# Antibody side chains at a charged site on a Muriicola response regulator

A phenylalanine on a β-strand marks a small hydrophobic patch amid the charged side chains of this site. The target is a response regulator from Muriicola, possibly one domain of it, and the binder is an antibody Fv. All structures and binding effects described here come from computation, not measurement.

Target sequence: MNKIRIAGIVDDDPIVIFGMKLMLKQVDADLQTHVWNNGQEAIEGLKALVENGKPLPDVIFLDLTMPIMDGWDFLDALQKATLPGKEKMRIFVLSSSINPVDRERALENKEVIDFIVKPLKEARLKEILSLAS

Starting antibody: VH: EVQLQESGPSLVKPSQTLSLTCSVTGDSITSTHWSWIRKFPGNKLEYMGYITWNGFTIYHPSLKSRISITRDTSKNQYYLQLNSVTTEDTATYYCARRGLKYWGQGTSVTVSS VL: DIVLTQSPATLSVTPGDSVSLSCRASQSIDDELHWYQQKSHESPRLLIKYASYSESGIPSRFSGSGSGTDFTLSINSVETEDFGMYFCQQSERLIRTFGGGTKLEIK

Co-folded model of the target and the binder:
């Protein structure tokens, strides 16, 4: 993979989602984005992409605190799910929490690339998007 | 208990490729991410890059054209290759586990004619 | 890259003294600053994570403080085993960077 082309946003906060979509478009106008508002929608959305022969996101920005299925439940469900290509997704946790327990727990999950305290800064997003190149 | 051990040549000639091995015991290299760090004469530390649990690599921009980090999951080892070395690559090389709590003992590499 | 500047470069002290080591970041890294000790012929040892949280097994005489760009490692009543190099390291970026180090040496 030479370039990040598809990003996923899993977050229930519409202000955060709007801000992230604007920042992603500003950094890379050609970037496709998927938005899911909780872990359940995200798991179902990823399954639907696979079922329809569509590519999974290259990166996912995952909120921890969400209704119905939180970010922890999403990570557990993803680990258990059979999704061809899921291991190539790079998951970044975004959280308002500065609690070291949450950070250590997130970083103990091998699928999590890094833990980001909200808000995601443009410079850090540029770094993340440049990793694929 | 997680343990890391670097191995490889202690002397490399300029323009050659430096190749190092990190052998990991007490943990699987597919359980987390694994790094290479080096310490220059004069005690400057440089984070060179890492390989993720599933094989993606992230490199320091200054090394991107010369560095390769790879792995062999069947041997529970990961590797550093640094191409076209110069005397400025003389350093002690460390492998380290994600979180940078667990480090190898380091291996000293001199680049000299 | 985020540049971490440590000062002073060298601290010469007598056992029993209390000292403070400074680390300044070129831009805000919130609390994502970690402190390491490295003694001669040893690998680095993690002391403090996220500016102020002690790693398990670290003596209570070590403490960290700061956020944003200015960070401090404090050692109350330096012991003889504390002499060596001290490095700060940031994790705000995927490519981690280290400070230039402070050498703590016997006076």
């Amino acid at each position: 993979m030479n370039k990040i082309r598809i990003a996923g946003i899993v977050d229930d906060d519409p202000i955060v989602i709007f801000g992230m979509k604007l920042m992603l478009k500003q950094v890379d106008a050609d970037l496709q984005t998927h938005v899911w508002n909780n872990g359940q929608e995200a798991i179902e959305g990823l399954k639907a992409l696979v079922e329809n022969g569509k590519p999974l996101p290259d990166v996912i920005f995952l909120d921890l605190t969400m209704p119905i299925m939180d970010g922890w439940d999403f990570l557990d469900a993803l680990q258990k799910a059979t999704l061809p290509g899921k291991e190539k997704m790079r998951i970044f946790v975004l959280s308002s929490s500065i609690n070291p327990v949450d950070r250590e727990r997130a970083l103990e999950n091998k699928e999590v690339i890094d833990f980001i305290v909200k808000p995601l800064k443009e410079a850090r997003l540029k770094e993340i998007l440049s990793l694929a190149s | 208990e997680v343990q890391l051990q670097e191995s490889g040549p202690s002397l490399v000639k300029p323009s050659q490729t430096l190749s190092l091995t990190c052998s990991v015991t007490g943990d699987s290299i597919t359980s987390t991410h694994w790094s290479w760090i080096r310490k220059f004469p004069g005690n400057k530390l440089e984070y060179m890059g890492y390989i993720t649990w599933n094989g993606f690599t992230i490199y320091h921009p200054s090394l991107k054209s010369r560095i390769s980090i790879t792995r062999d999951t069947s041997k529970n080892q990961y590797y550093l290759q640094l191409n076209s070395v110069t005397t400025e690559d003389t350093a002690t090389y460390y492998c380290a586990r994600r979180g940078l709590k667990y480090w190898g003992q380091g291996t000293s590499v001199t680049v000299s004619s | 890259d985020i540049v971490l500047t440590q000062s002073p470069a060298t601290l010469s002290v007598t056992p029993g003294d209390s000292v403070s080591l400074s680390c300044r970041a070129s831009q805000s890294i919130d609390d994502e600053l970690h402190w390491y000790q490295q003694k001669s012929h040893e690998s680095p040892r993690l002391l403090i994570k996220y500016a102020s949280y002690s790693e398990s097994g670290i003596p209570s005489r070590f403490s960290g403080s700061g956020s944003g760009t200015d960070f401090t490692l404090s050692i109350n009543s330096v012991e003889t085993e504390d002499f060596g190099m001290y490095f700060c390291q940031q994790s705000e970026r995927l490519i981690r960077t280290f400070g230039g180090g402070t050498k703590l040496e016997i006076k």

HC and LC denote the antibody's heavy and light chains, each numbered sequentially. Residues without a chain label belong to the target. Each candidate is built from and compared with the reference, the best design so far.

## The edges and center of the site

The first candidate combines HC Phe56Gln and LC Asp30Glu. The phenylalanine lies against Lys88 and Arg90, and the aspartate forms a salt bridge with Lys121. The pair is predicted to be harmless but no improvement, and the reference stays. The glutamine hydrogen-bonds to Arg90 and the Lys88 backbone, perhaps making up for the lost ring, while the glutamate preserves the salt bridge.

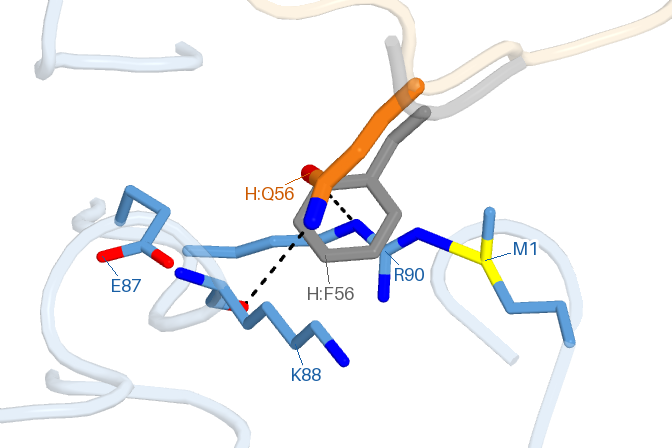
HC Phe56Gln near Glu87, Lys88 and Arg90, with the old side chain gray, the new one orange and target residues blue. Throughout, dashed lines are the polar contacts of just the one model drawn; the text goes by what most predictions agree on, which may be fewer bonds.

Next come HC Arg98Lys and LC Arg96His. HC Arg98, in CDR-H3, hydrogen-bonds to the backbone of Leu107, Asn109, Val112 and Ile113, while LC Arg96 pairs with Asp114 close to the like-charged Arg124. This candidate is far less likely to bind, by the model, and has no reliable pose. Lysine probably cannot reproduce that hydrogen-bond network, and a mostly neutral histidine would lose the salt bridge.

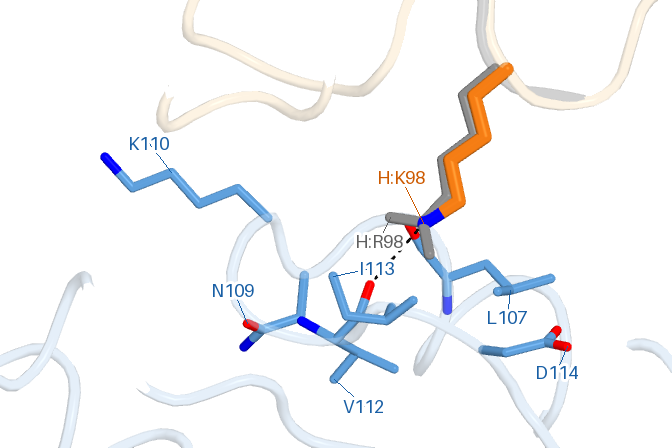
HC Arg98Lys beside Leu107, Asn109, Val112 and Ile113.

LC Ser28Gly is tested with LC Leu94Arg. The serine only grazes Lys121, whereas the leucine, in CDR-L3, nestles among Phe92, Asp114, Glu127, Ile128 and Leu131. The candidate ranks far worse, and its placement is uncertain. Pushing a long, charged side chain into the hydrophobic patch is the likelier cause, though glycine may also loosen CDR-L1.

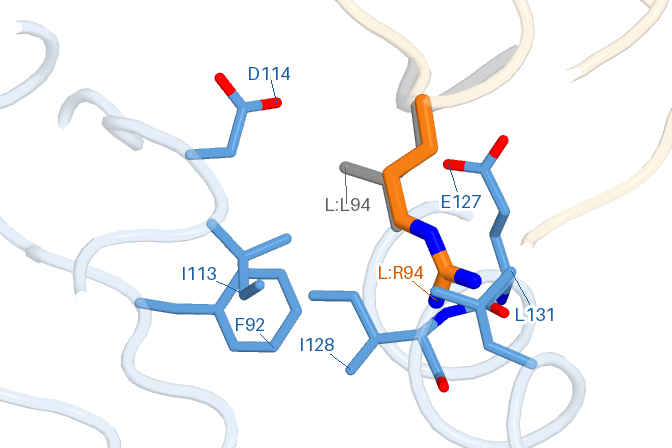
LC Leu94Arg, laid onto the earlier design's pose, among Phe92, Asp114, Ile128 and Leu131.

## The Arg124 helix and the Ile113 loop

LC Glu92Tyr and LC Arg93Phe alter neighbors in CDR-L3. The glutamate's backbone hydrogen-bonds to Arg124, and the arginine rests on Glu127. Together the replacements are predicted to stabilize the complex, and they enter the reference. The tyrosine keeps the hydrogen bond and adds packing on Arg124, while the phenylalanine covers Ala123, Arg124 and Glu127. Flat rings probably suit the aliphatic stems of these long charged residues.

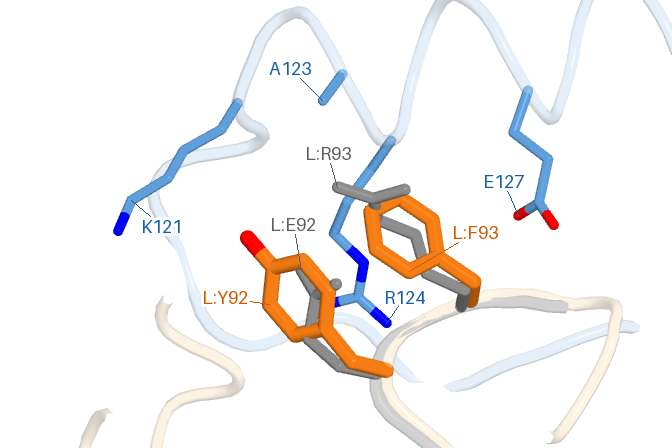
LC Arg93Phe and LC Glu92Tyr against Ala123, Arg124 and Glu127.

HC Trp53Tyr accompanies LC Ile95Arg. The tryptophan, in CDR-H2, contacts Glu87, Lys110 and Glu111 and bonds to the Lys110 backbone. The isoleucine touches Leu131 and holds Glu127 through its own backbone. This candidate outperforms the reference in silico and succeeds it. The arginine adds a salt bridge to Glu127, and the tyrosine settles along Glu111, Val112 and Ile113, bonding to the Glu111 backbone. HC His33 shifts its hydrogen bond from Lys110 to Ile113, which HC Arg98 releases. Either the charge pair or the reseated loop could explain the gain.

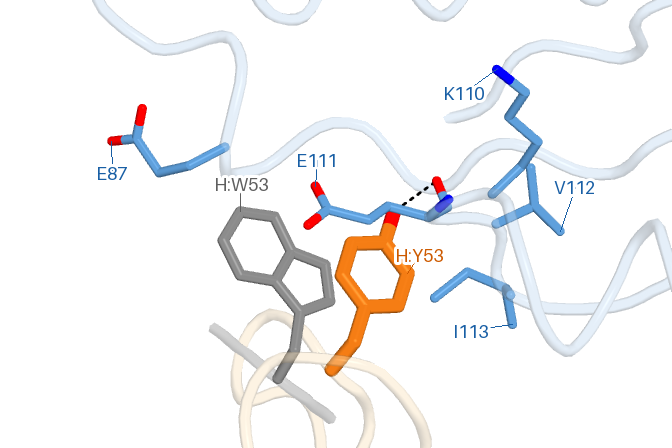
HC Trp53Tyr beside Lys110, Glu111, Val112 and Ile113.

## CDR-L2, CDR-L3 and CDR-H3

LC Tyr50His and LC Tyr92His replace rings that lie on Pro100 and Arg103, and on Arg124, respectively. The pair is predicted to be very harmful. Each histidine hydrogen-bonds to its arginine and still packs against it, but the Pro100 contact disappears. The new bonds apparently do not compensate for smaller, more polar rings.

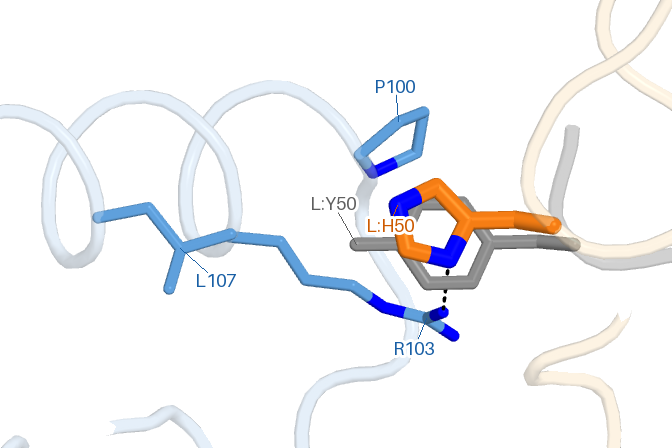
LC Tyr50His near Pro100 and Arg103.

HC Arg98Lys returns, now with LC Arg95Leu. In this reference HC Arg98 touches Leu107 and bonds to its backbone, while LC Arg95 pairs with Glu127. The result ranks far worse. The lysine leaves Leu107 for the Ile113 backbone, and the leucine keeps only its backbone bond to Glu127. The lost salt bridge is a plausible cost, though the lysine may contribute.

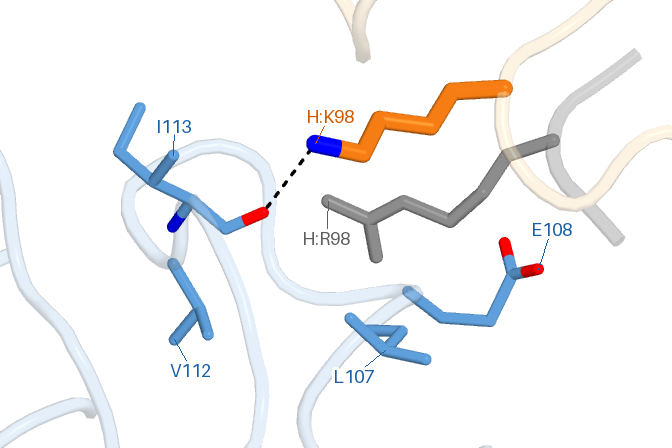
HC Arg98Lys near Leu107 and Ile113.

Another candidate carries LC Tyr53Phe, at a residue resting on Pro100, and LC Phe93Leu, at the ring spanning Ala123, Arg124 and Glu127. It underperforms in silico. The Pro100 contact survives, but the leucine misses Ala123, and HC Tyr53 loses its Glu111 bond and Val112 contact. LC Glu32 also comes close to the like-charged Asp114. Reduced coverage of the helix may account for part of the decline.

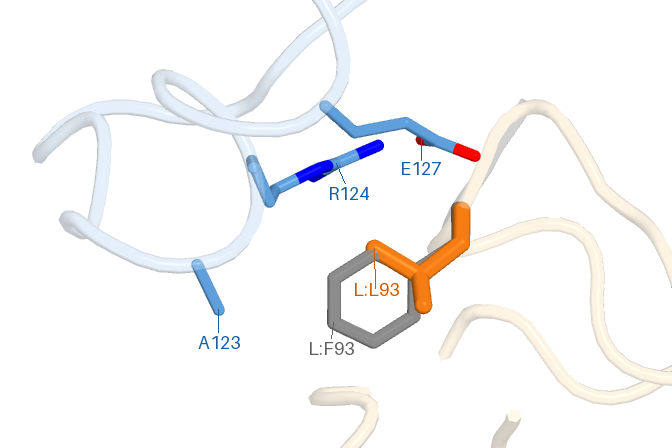
LC Phe93Leu beside Ala123, Arg124 and Glu127.

LC Tyr92Asn and LC Phe93Ile change both rings on the Arg124 helix. They are predicted to destabilize the complex greatly. The asparagine retains only the backbone bond, the isoleucine scarcely reaches Arg124 and Glu127, and HC Tyr53 again slips from Val112. These shorter side chains seem unable to cover the helix.

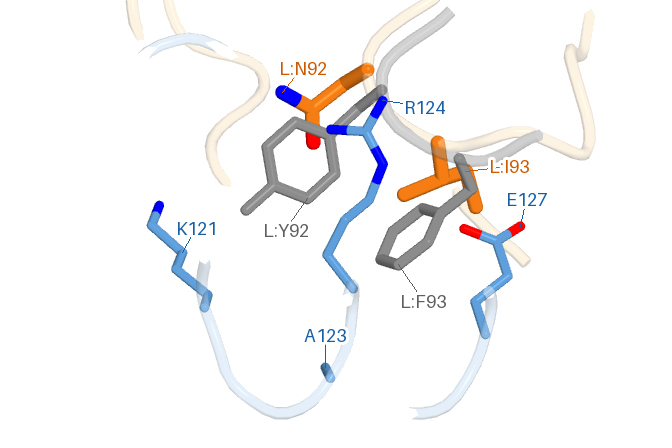
LC Phe93Ile and LC Tyr92Asn near Ala123, Arg124 and Glu127.

LC Tyr50Leu, at the contact with Pro100 and Arg103, is paired with LC Leu94Tyr, in the patch around Phe92. By the model, binding becomes much less likely, and no dependable pose emerges. Tyrosine may be too bulky for the space leucine fills, although losing the CDR-L2 ring could also matter.

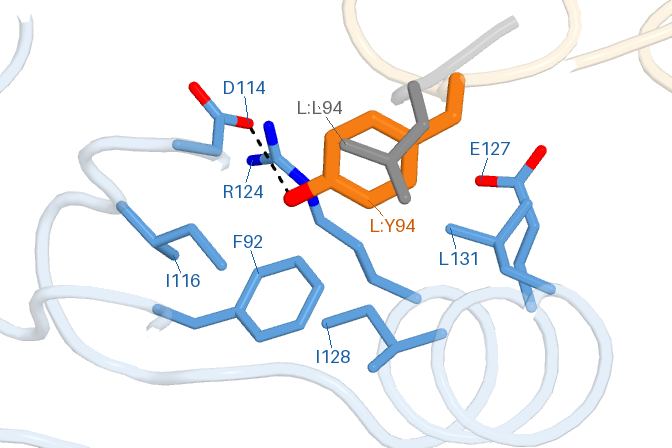
LC Leu94Tyr among Phe92, Asp114, Ile128 and Leu131.

HC Arg98Asp reverses the charge beside Leu107, and LC Ser91Arg lengthens a residue that just brushes Asp114 and Arg124. The candidate ranks about level with the reference and is not adopted. The aspartate makes no lasting contact, the new arginine pairs with Asp114, and LC Glu32 loses its bridge to Arg124. Gains and losses may cancel, so HC Arg98 appears dispensable in this combination.

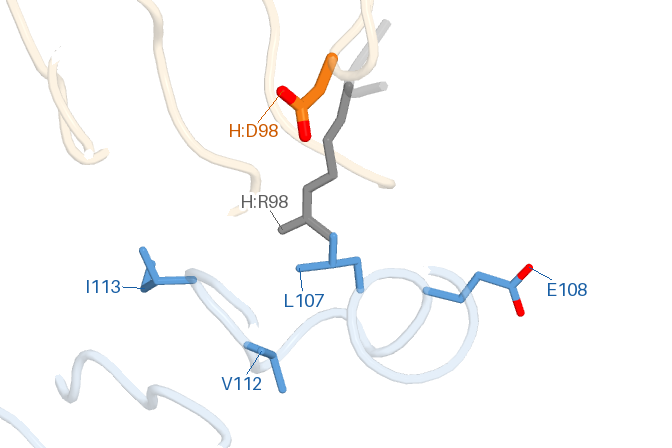
HC Arg98Asp near Leu107 and Glu108.

LC Tyr53Phe, over Pro100, is tried again with LC Tyr92Thr, over Arg124. This combination underperforms by a wide margin in silico. Both new residues keep the same partners, so the contacts do not explain the drop. Threonine's smaller surface is one possibility.

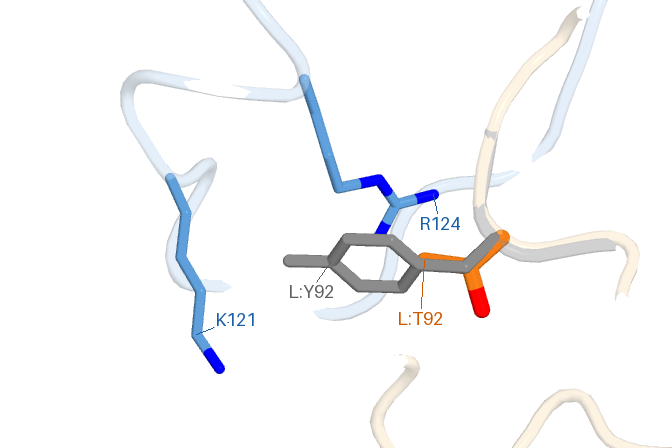
LC Tyr92Thr near Lys121 and Arg124.

LC Phe93Arg restores the starting residue at the contact with Ala123, Arg124 and Glu127, while LC Leu94Gln replaces the leucine facing Phe92. The predicted effect is severely harmful, leaving the pose unresolved. Since the starting design accommodates LC Arg93, suspicion falls mainly on the polar glutamine in the hydrophobic patch.

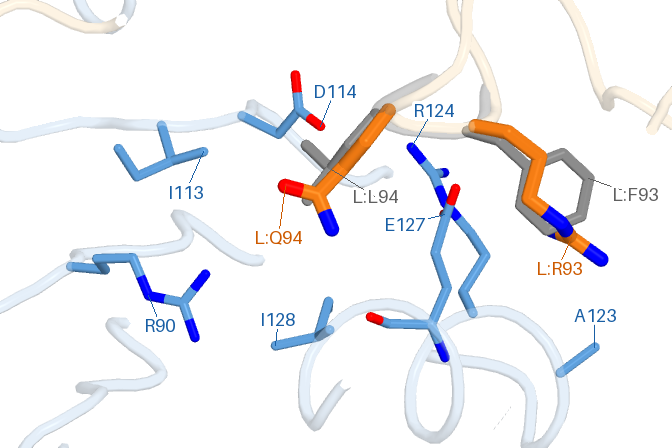
LC Leu94Gln and LC Phe93Arg near Asp114, Arg124, Glu127 and Ile128.

## The heavy chain around Ile113 and Leu107

HC His33Phe and HC Thr52Tyr involve residues that both touch Ile113, with the histidine also bonding to its backbone. The pair is predicted to be helpful and becomes part of the reference. The tyrosine takes over both roles, while the phenylalanine has no persistent target contact. HC Phe56 moves from Lys88 toward Ile113 and Leu131, HC Arg98 gains a salt bridge with Glu104, and HC Tyr53 gives up its Glu111 bond and Val112 contact. Better burial of Ile113 may underlie the improvement.

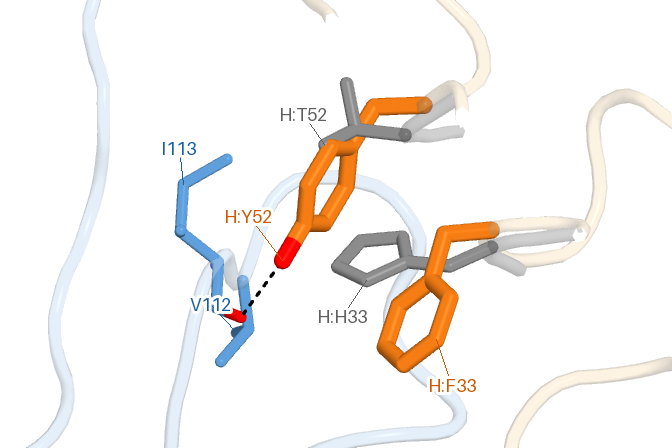
HC Thr52Tyr and HC His33Phe beside Val112 and Ile113.

HC Thr32Val changes a residue on the fringe of Leu107, and HC Arg98His changes one that lies on Leu107 and pairs with Glu104. The ranking is essentially unchanged, so the reference stands. The valine meets Glu108, and the histidine hydrogen-bonds to Glu108 while staying on Leu107. LC Lys49 picks up Glu104, probably offsetting the lost salt bridge.

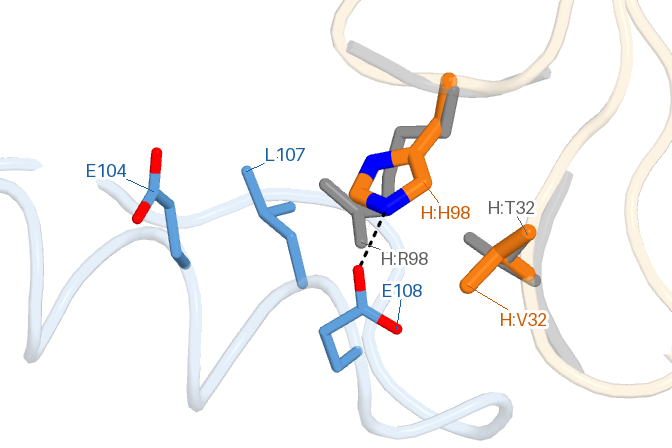
HC Arg98His and HC Thr32Val near Glu104, Leu107 and Glu108.

HC Phe56Leu and LC Tyr92Leu replace the ring on Arg90, Ile113 and Leu131 and the ring on Arg124. The model rates this candidate far less likely to bind. HC Leu56 misses Leu131, LC Leu92 no longer packs on Arg124, and the LC Glu32 bridge to Arg124 breaks. Given that glutamine was tolerated at HC 56 in an earlier setting, the losses around Arg124 may weigh more.

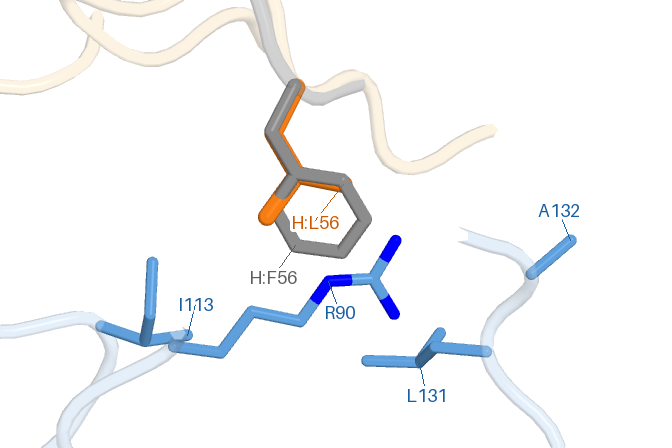
HC Phe56Leu near Arg90, Ile113 and Leu131.

## What the site favors

The best design carries HC His33Phe, Thr52Tyr and Trp53Tyr with LC Glu92Tyr, Arg93Phe and Ile95Arg. It ranks far better than the start, and its interface is predicted with confidence.

Final antibody: VH: EVQLQESGPSLVKPSQTLSLTCSVTGDSITSTFWSWIRKFPGNKLEYMGYIYYNGFTIYHPSLKSRISITRDTSKNQYYLQLNSVTTEDTATYYCARRGLKYWGQGTSVTVSS VL: DIVLTQSPATLSVTPGDSVSLSCRASQSIDDELHWYQQKSHESPRLLIKYASYSESGIPSRFSGSGSGTDFTLSINSVETEDFGMYFCQQSYFLRRTFGGGTKLEIK

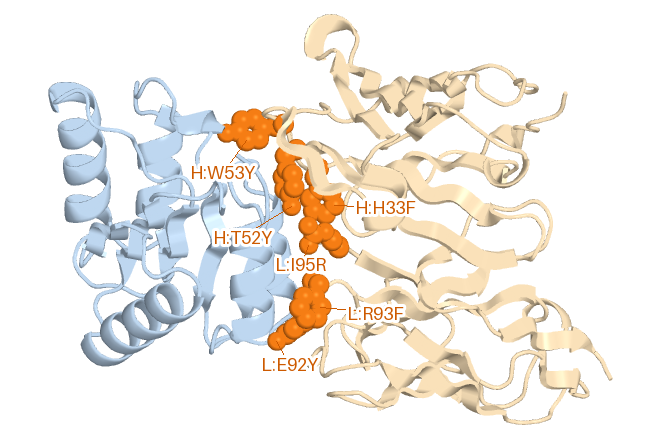
The final complex, with the target pale blue, the antibody pale orange and side chains that differ from the start as orange spheres.

Because replacements come in pairs, preferences at single positions remain inferences. The predictions favor a CDR-L3 with large aromatic rings at LC 92 and 93 over the Arg124 helix, leucine at LC 94 against Phe92 and Leu131, and arginine at LC 95 beside Glu127, although that salt bridge is not evident in the final model. On the heavy chain, they favor tyrosine at HC 52 and phenylalanine at HC 56 around Ile113, alongside HC Phe33 and HC Tyr53. LC Tyr50 and LC Tyr53 cover Pro100, while acidic residues at LC 30, 31 and 32 meet Lys121, Arg103 and Arg124.

HC 98 accepts histidine or aspartate given suitable accompanying changes, but both lysine candidates fare poorly. The predictions argue most consistently against charged, polar or bulky replacements for LC Leu94, and against trading the rings at LC 50, 92 and 93 for smaller or nonaromatic side chains.